# Mutating a minibinder against an AraC family transcriptional regulator

The target, from a Bacteroidota bacterium (possibly one domain of the regulator): MNYSMNEYKTIYLQDMLCNCCKRLLQMLLKEDNIEYIKVDMGTIVFSLDVDNETINTFLKKNKFKQIEDKNKIIVEQIKIAVIELVHYANNNNSIIRNSDYLMEKIGKSYQQLSNIFSEHEDQTLEKFIIAHKIEKSKRLLIQNELTLSEIAFQMGYSSVQYLSNQFKKTTGQTVSEFKKMENPNIKALDEI

The 87-residue starting binder: SSDDDSQLLRIIKLLAQQIIPALEKVLKRRRERGIDDARTKQMRKLAKALREALDSDESPDAQEATFMRIFRQNPQLIDEAFERAAQ

Predicted complex (target, then binder):
């Protein structure tokens, strides 16, 4: 559903980087009897009937940080899109290229997204995507339900060797070393 | 429920209280089938972490942070457990 600023009020929130965050927002809005058109990861869409005082009181009460800077909103949208694609995508749809998904979701060229991301973050967009793919690979390795070849395919790597190289570059450990750990280090989605 | 809990922490606790029984039901079924694979161990660690966070005497702000870190470390398991609880 496409929303315009003149017909709806769209609120962008910082650090709402999981489906659980979306569920918490929905539960909180329901608890306060605040009607909304849509809640997504990091986004709430209100009708114009909901006044600004109600919205601001809700955000302040729950310590949510609103993002108003256009480029910081885009950076947060990039992070959300990467998380959706890498951590929440259905395996049947895992063949979508990261760049295509980002461009469609956000409505900017990959070069524009890459430039905006690099200006606001301490890493490149490509390194950020790789970091998320490697963190997902850790989880798939622990689940022990897929071969390394199947993991490489799902993450969009051309080979097991390419995945293994990226894994070591990113984590400092080989896949074999990681699999032997009793308590492997798994990063939270907002720590990547 | 504690009078010092923010609305957010109260809702987080409600969500955790839905997720924990869903995880424990799956863990019981796996135990009955003799399954103790890596996924089962992950679910057990998650259920334990959530129960410890509920029983914690940390400050409300620290408790909120603890829960949110657990949720963000386990995005798929949390999502799956919540979907089971909603059924």
């Amino acid at each position: 559903m496409n929303y315009s600023m003149n017909e709806y009020k769209t609120i962008y929130l910082q650090d709402m980087l999981c489906n659980c965050c979306k569920r918490l927002l929905q539960m909180l809005l329901k608890e306060d009897n605040i009607e909304y058109i849509k809640v997504d990861m990091g986004t709430i869409v209100f009708s114009l009937d909901v006044d600004n005082e109600t919205i601001n009181t809700f955000l302040k009460k729950n310590k949510f940080k609103q993002i108003e800077d256009k480029n910081k909103i885009i950076v947060e949208q990039i992070k959300i899109a990467v998380i959706e694609l890498v951590h929440y995508a259905n395996n049947n749809n895992s063949i979508i290229r990261n760049s295509d998904y980002l461009m469609e979701k956000i409505g900017k060229s990959y070069q524009q997204l890459s430039n905006i991301f690099s200006e606001h973050e301490d890493q490149t967009l490509e390194k950020f995507i790789i970091a998320h793919k490697i963190e997902k690979s850790k989880r798939l390795l622990i689940q022990n339900e897929l071969t390394l070849s199947e993991i490489a395919f799902q993450m969009g790597y051309s080979s097991v060797q390419y995945l293994s190289n990226q894994f070591k570059k990113t984590t400092g450990q080989t896949v074999s070393e990681f699999k032997k750990m009793e308590n492997p280090n798994i990063k939270a989605l907002d720590e990547i | 429920s504690s009078d010092d809990d923010s609305q957010l922490l109260r809702i987080i606790k409600l969500l955790a209280q839905q997720i924990i029984p869903a995880l424990e039901k799956v863990l019981k079924r796996r135990r009955e089938r003799g399954i103790d694979d890596a996924r089962t161990k992950q679910m057990r660690k998650l259920a334990k972490a959530l129960r410890e966070a509920l029983d914690s005497d940390e400050s409300p702000d620290a408790q909120e942070a603890t829960f949110m870190r657990i949720f963000r470390q386990n995005p798929q398991l949390i999502d799956e457990a919540f979907e089971r609880a909603a059924q």

In the starting model, binder helix 1 lay against target L24, M27 and L28, with E31 and D32 alongside. Helix 2 touched target I142, while helix 3 reached both target C20 and a surface including Y88 and A188 to E191. Nothing here was measured: every structure and outcome is a prediction.

Each candidate was built from and compared with the working design, meaning the best binder up to then. Mutations always refer to the binder.

## R10K, M68I, F82Y

Binder R10 formed a salt bridge with target E31, M68 rested on target L24, and F82 lay against target R23. The prediction flagged a possible large affinity loss.

K10 found no steady partner and I68 only grazed target L24, while Y82 kept its contact. Shorter reach at 10 and 68 may have been responsible.

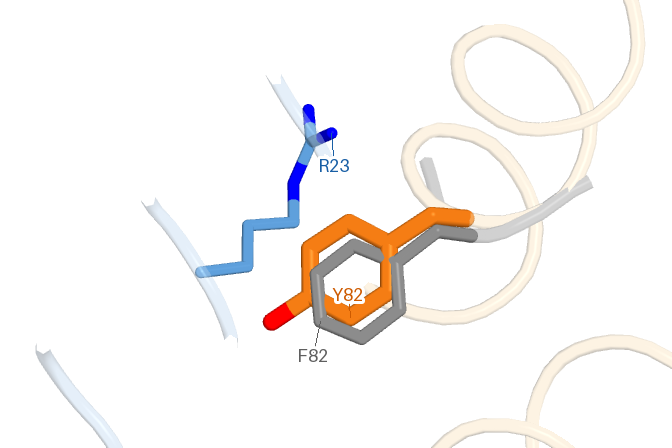
F82Y beside target R23, with the old side chain gray, the new one orange and target residues blue. Here and below, any dashes link polar atoms that lie close in one sampled model; some don't hold up in repeat predictions, and the text doesn't count them.

## D61Y, R72V, D79Y

Binder D61, R72 and D79 paired with target K63, D190 and R23, respectively, and R72 also hydrogen-bonded to the target backbone. Computed binding was much weaker.

The variant could not be placed reliably. Removing these complementary charges together was a plausible cause.

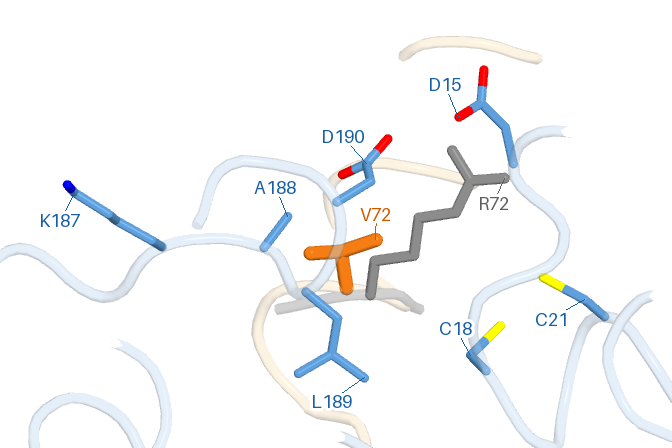
R72V laid onto the earlier design's pose, near target D15, A188, L189 and D190.

## Q73G, I78T, D79E

Binder Q73 touched target R139, I186 and A188, I78 met target C20, and D79 engaged target N19 and R23. Think of this set as a predicted downgrade to binding.

G73 kept only the backbone hydrogen bond to target R139. T78 held its contact, and E79 kept the salt bridge but lost the hydrogen bond to target N19. Glycine and threonine may also have loosened the helix.

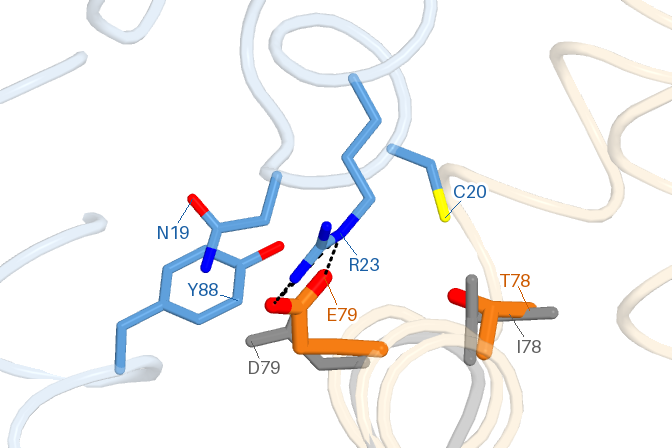
D79E and I78T near target N19, C20, R23 and Y88.

## F71W, Q73N, F82V

Binder F71 sat on target C20, Q73 on target A188, and F82 on target R23. These mutations were expected to lower affinity sharply.

No dependable pose emerged, so contacts could not explain the result.

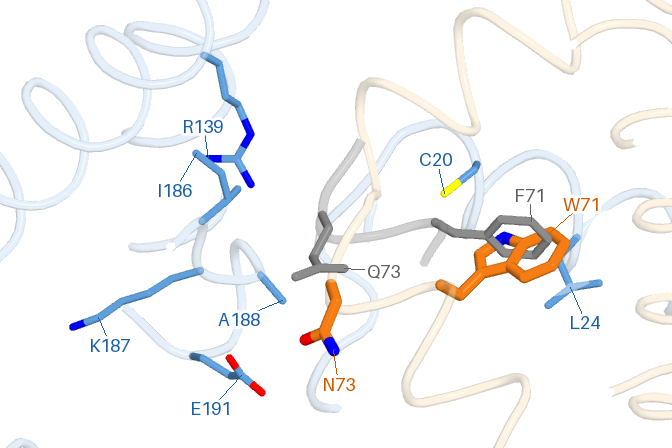
Q73N and F71W near target C20, L24, R139 and A188.

## Q18E, Q73K

Binder Q18, in helix 1, had no steady partner, while Q73 touched target R139, I186 and A188. The prediction flagged a possible affinity gain, and this became the working design.

E18 formed a salt bridge with target R23, as binder D79 lost its own. K73 kept target R139 and A188, and binder I11 and L15 gained packing. Helix 1 may have seated better, but neither mutation was tested alone.

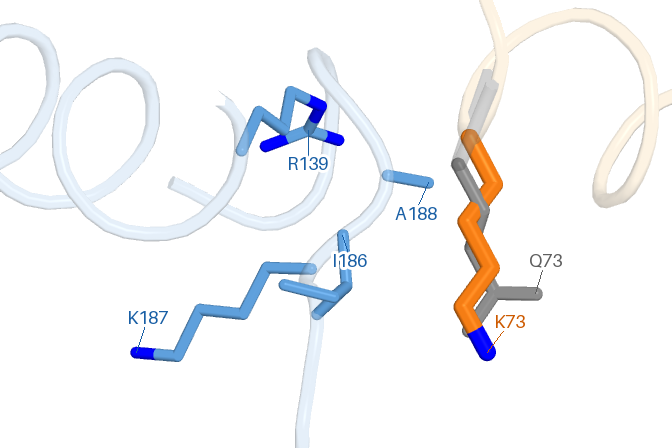
Q73K near target R139, I186, K187 and A188.

## L8F, F71W, D79S

Binder L8 lay against target L28 and N62, F71 touched target C20, and D79 hydrogen-bonded to target N19. The computation gave far weaker binding.

F8 met target L24, L28 and F64, W71 stayed on target C20, and S79 lost the hydrogen bond. Binder I11 and L15 also shed contacts, suggesting that the added bulk displaced helix 1.

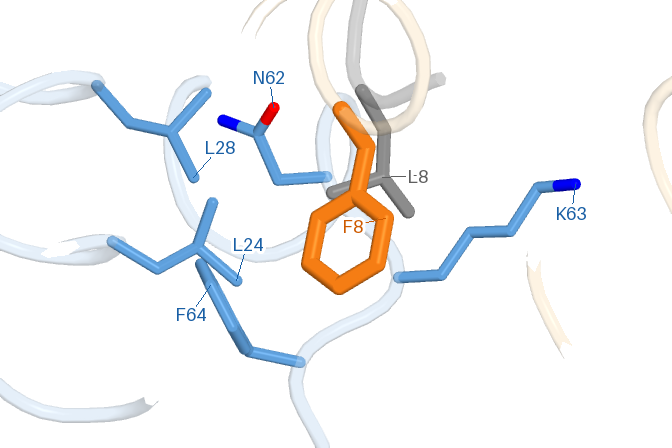
L8F near target L24, L28, N62 and F64.

## E18Q, R72K, Q76T

Binder E18 paired with target R23, R72 paired with target D190, and Q76 engaged target H87. Think of these as roughly neutral for predicted binding.

K72 preserved arginine's salt bridge and hydrogen bonds, and T76 leaned on target Y88. Q18 gave up the pairing with target R23, which therefore looked dispensable here. The mutations were not kept.

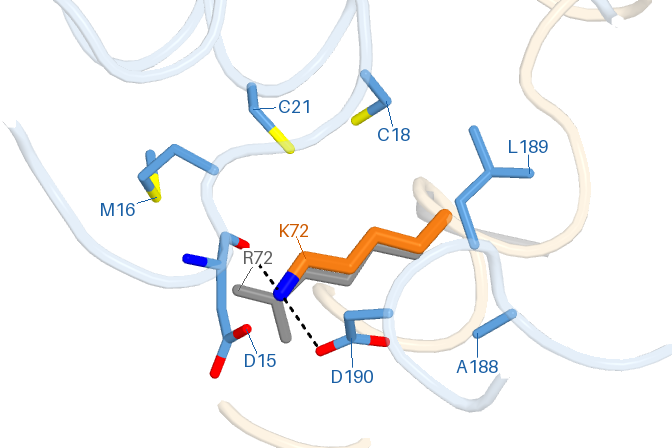
R72K near target D15, C21, L189 and D190.

## I19P, K73L

Binder I19 just brushed target C20, and K73 contacted target R139 and A188. The pair was expected to leave affinity about intact, and was not adopted.

P19 had no steady contact. L73 kept the backbone hydrogen bond and covered target I186 to A188, perhaps offsetting the usual cost of proline in a helix.

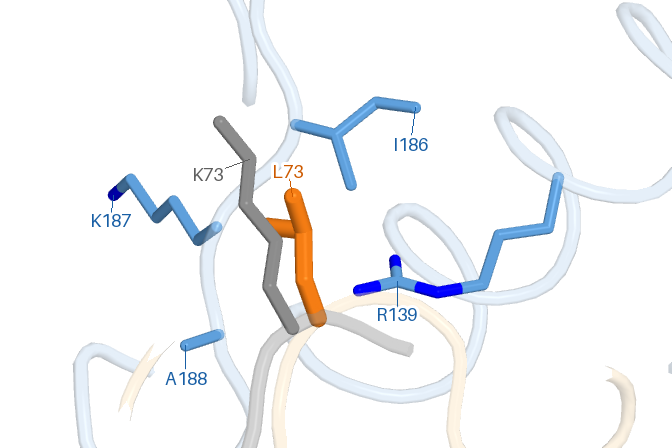
K73L near target R139, I186, K187 and A188.

## Q7T, Q42L

Binder Q7 hydrogen-bonded to target D32 and K61, and Q42 rested on target I142. The prediction flagged a possible steep drop in affinity.

L42 kept its contact, while T7 touched target L28 and E31 without hydrogen bonds. Binder I11, L15 and E18 lost contacts too. Threonine was perhaps too short to secure this end of helix 1.

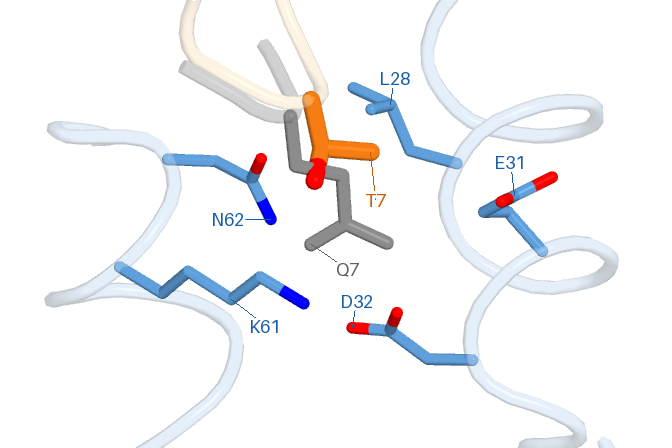
Q7T near target L28, E31, D32 and K61.

## L8Q, L14M

Binder L8 touched target L28 and N62, whereas L14 hardly reached target M27. Computed binding fell a long way.

Q8 lay against target L24 and L28, M14 had no steady partner, and binder L15 and M68 lost packing. A polar amide probably suited those target leucines poorly.

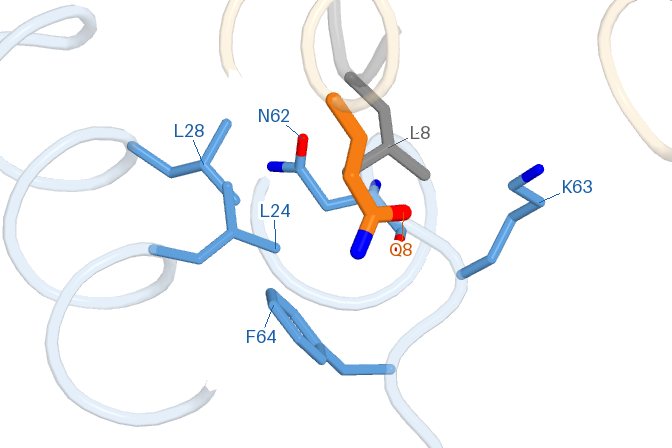
L8Q near target L24, L28 and N62.

## L14E, R69H, P75F

Binder L14 grazed target M27, R69 paired with target E191, and P75 sat against target Y88 and L189. Think of this candidate as a predicted upgrade to binding. All three mutations entered the working design.

F75 kept proline's partners and added target C18 and H87, while binder D79 gained a hydrogen bond to target Y88. E14 stayed peripheral and H69 lost the salt bridge. The ring plausibly filled space that proline left open, though its contribution was not isolated.

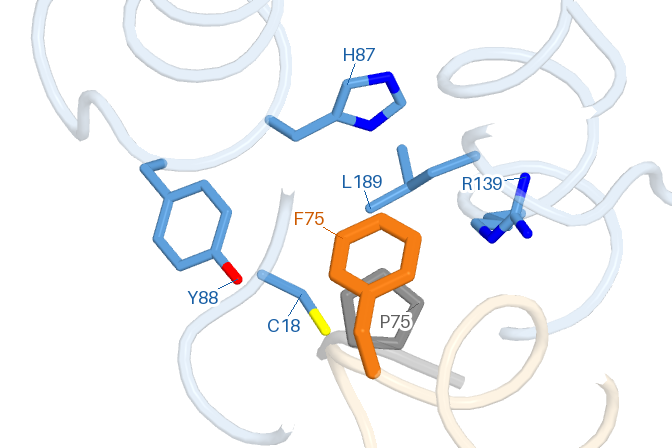
P75F near target C18, H87, Y88 and L189.

## S6T, P60N

Neither binder S6, in a loop, nor P60, in helix 3, touched the target steadily. The mutations were expected to leave affinity essentially unchanged, and were not kept.

T6 and N60 also stayed off the interface, which likely explained the result.

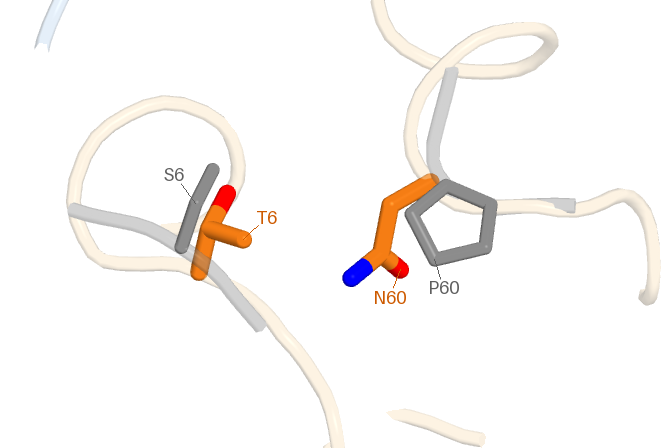
S6T and P60N, with no target residue close enough to draw.

## L8K, L15D

Binder L8 contacted target L28, N62 and K63, and L15 nestled among target C20, R23, L24 and M27. The prediction flagged a possible affinity loss.

K8 touched target L24, L28 and F64 and hydrogen-bonded to the backbone of target N62. D15 made only a salt bridge with target R23. The new polar interactions apparently did not repay the lost hydrophobic packing.

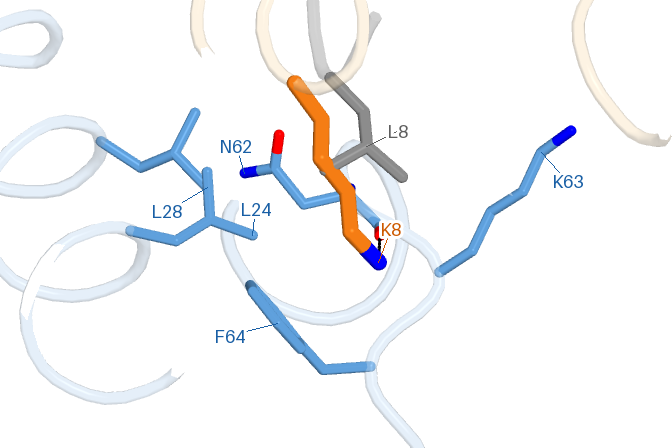
L8K near target L24, L28, N62 and F64.

## A38E, F75I

Binder A38 touched target Q143, and F75 spanned target C18, H87, Y88 and L189. Binding was computed to be much weaker.

E38 had no steady partner, I75 reached only target C18, and binder R72 lost its backbone hydrogen bond with target L189. Isoleucine probably could not cover the ring's space, although A38E may have contributed.

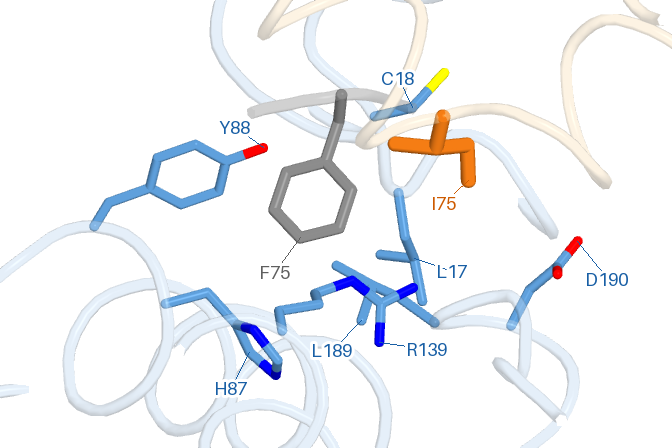
F75I near target C18, H87, Y88 and L189.

## Q7R, R72Y, I78L

Binder Q7 hydrogen-bonded to target D32, R72 paired with target D190, and I78 touched target C20. Think of this trio as a downgrade in modelled binding.

R7 formed salt bridges with target E31 and D32 but sat near the positive target K61. Y72 packed broadly without a salt bridge, and L78 kept its contact. Repulsion and the lost pairing may have outweighed the additions.

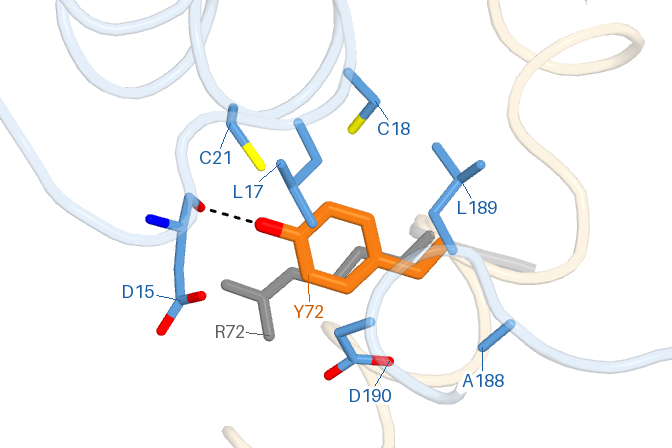
R72Y near target D15, C18, L189 and D190.

## L8Y, K73Y

Binder L8 met target L28, N62 and K63, and K73 met target R139, I186 and A188. The tyrosines were expected to leave affinity about level, so the working design stood.

Y8 kept leucine's partners, and Y73 lost only target A188. Unlike the other replacements at 8, tyrosine did not shift onto target L24, which may explain why it was tolerated.

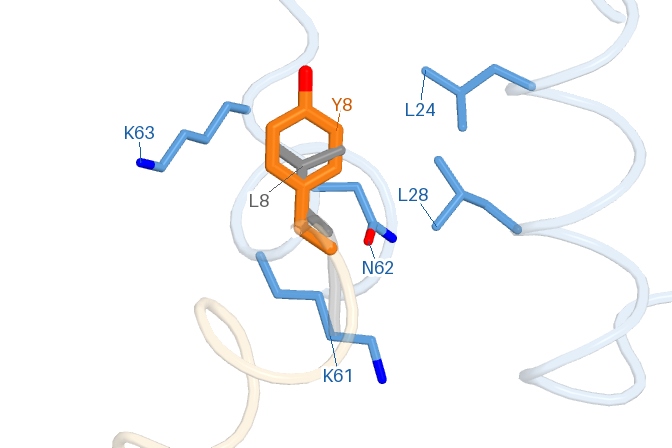
L8Y near target L28, N62 and K63.

## A38S, K45L

In helix 2, binder A38 rested on target Q143 and K45 skimmed target N183. The prediction flagged a possible no-op for affinity, and neither mutation was carried forward.

S38 added a hydrogen bond to the backbone of target I142, and L45 had no steady contact. The new bond may merely have replaced one with water.

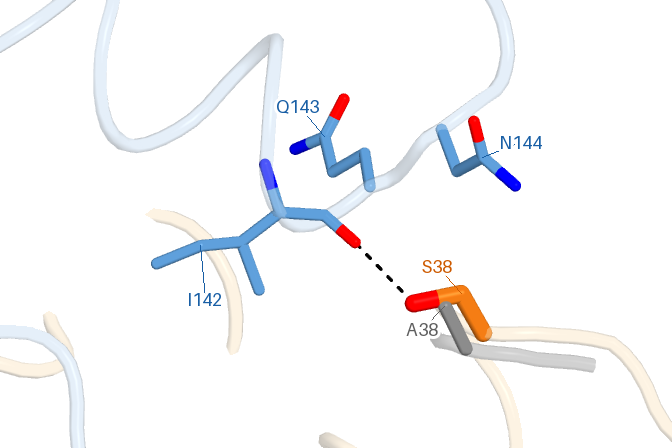
A38S near target I142, Q143 and N144.

## Q7Y, F75L, F82D

Binder Q7 engaged target E31, D32 and K61, F75 lay among target C18, H87, Y88 and L189, and F82 covered target R23. Computed binding was far weaker.

Y7 kept the hydrogen bond to target D32, and D82 paired with target R23. L75 lost target H87, and binder R72 again lost its backbone bond with target L189. The parallel with F75I suggested that the ring mattered, without clearing the other mutations.

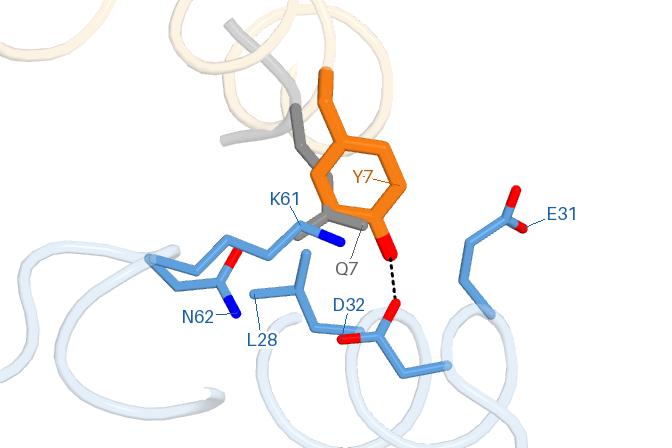
Q7Y near target L28, E31, D32 and K61.

## The best design and what the target wanted

The best design carried L14E, Q18E, R69H, Q73K and P75F, and was predicted to bind far better than the start: SSDDDSQLLRIIKELAQEIIPALEKVLKRRRERGIDDARTKQMRKLAKALREALDSDESPDAQEATFMHIFRKNFQLIDEAFERAAQ

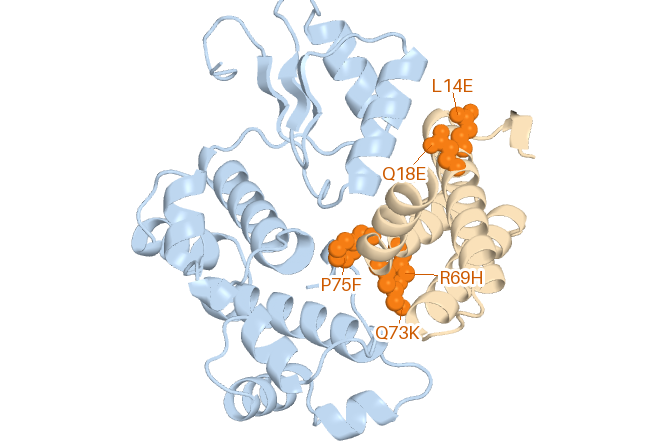
The final complex, with the target pale blue, the binder pale orange and side chains changed from the start as orange spheres.

In helix 1, the predictions favored hydrophobic binder residues at 8, 11, 12 and 15 over the patch around target L24 and L28, with tyrosine tolerated at 8. Beside them, binder Q7 hydrogen-bonded to target D32 and R10 paired with target E31.

In helix 3, they favored phenylalanine at 75, arginine or lysine at 72 facing target D190, and aspartate at 79 beside target N19. Binder M68, F71, I78 and F82 supplied the remaining packing. Position 73, which bonded through its backbone, accepted lysine, leucine or tyrosine, and 38 in helix 2 accepted alanine or serine.

The predictions disfavored candidates that shrank 75, put glutamine or lysine at 8, or traded hydrophobic packing at 15 or 82 for a salt bridge with target R23. Because every candidate combined mutations, these single-position preferences remain inferences.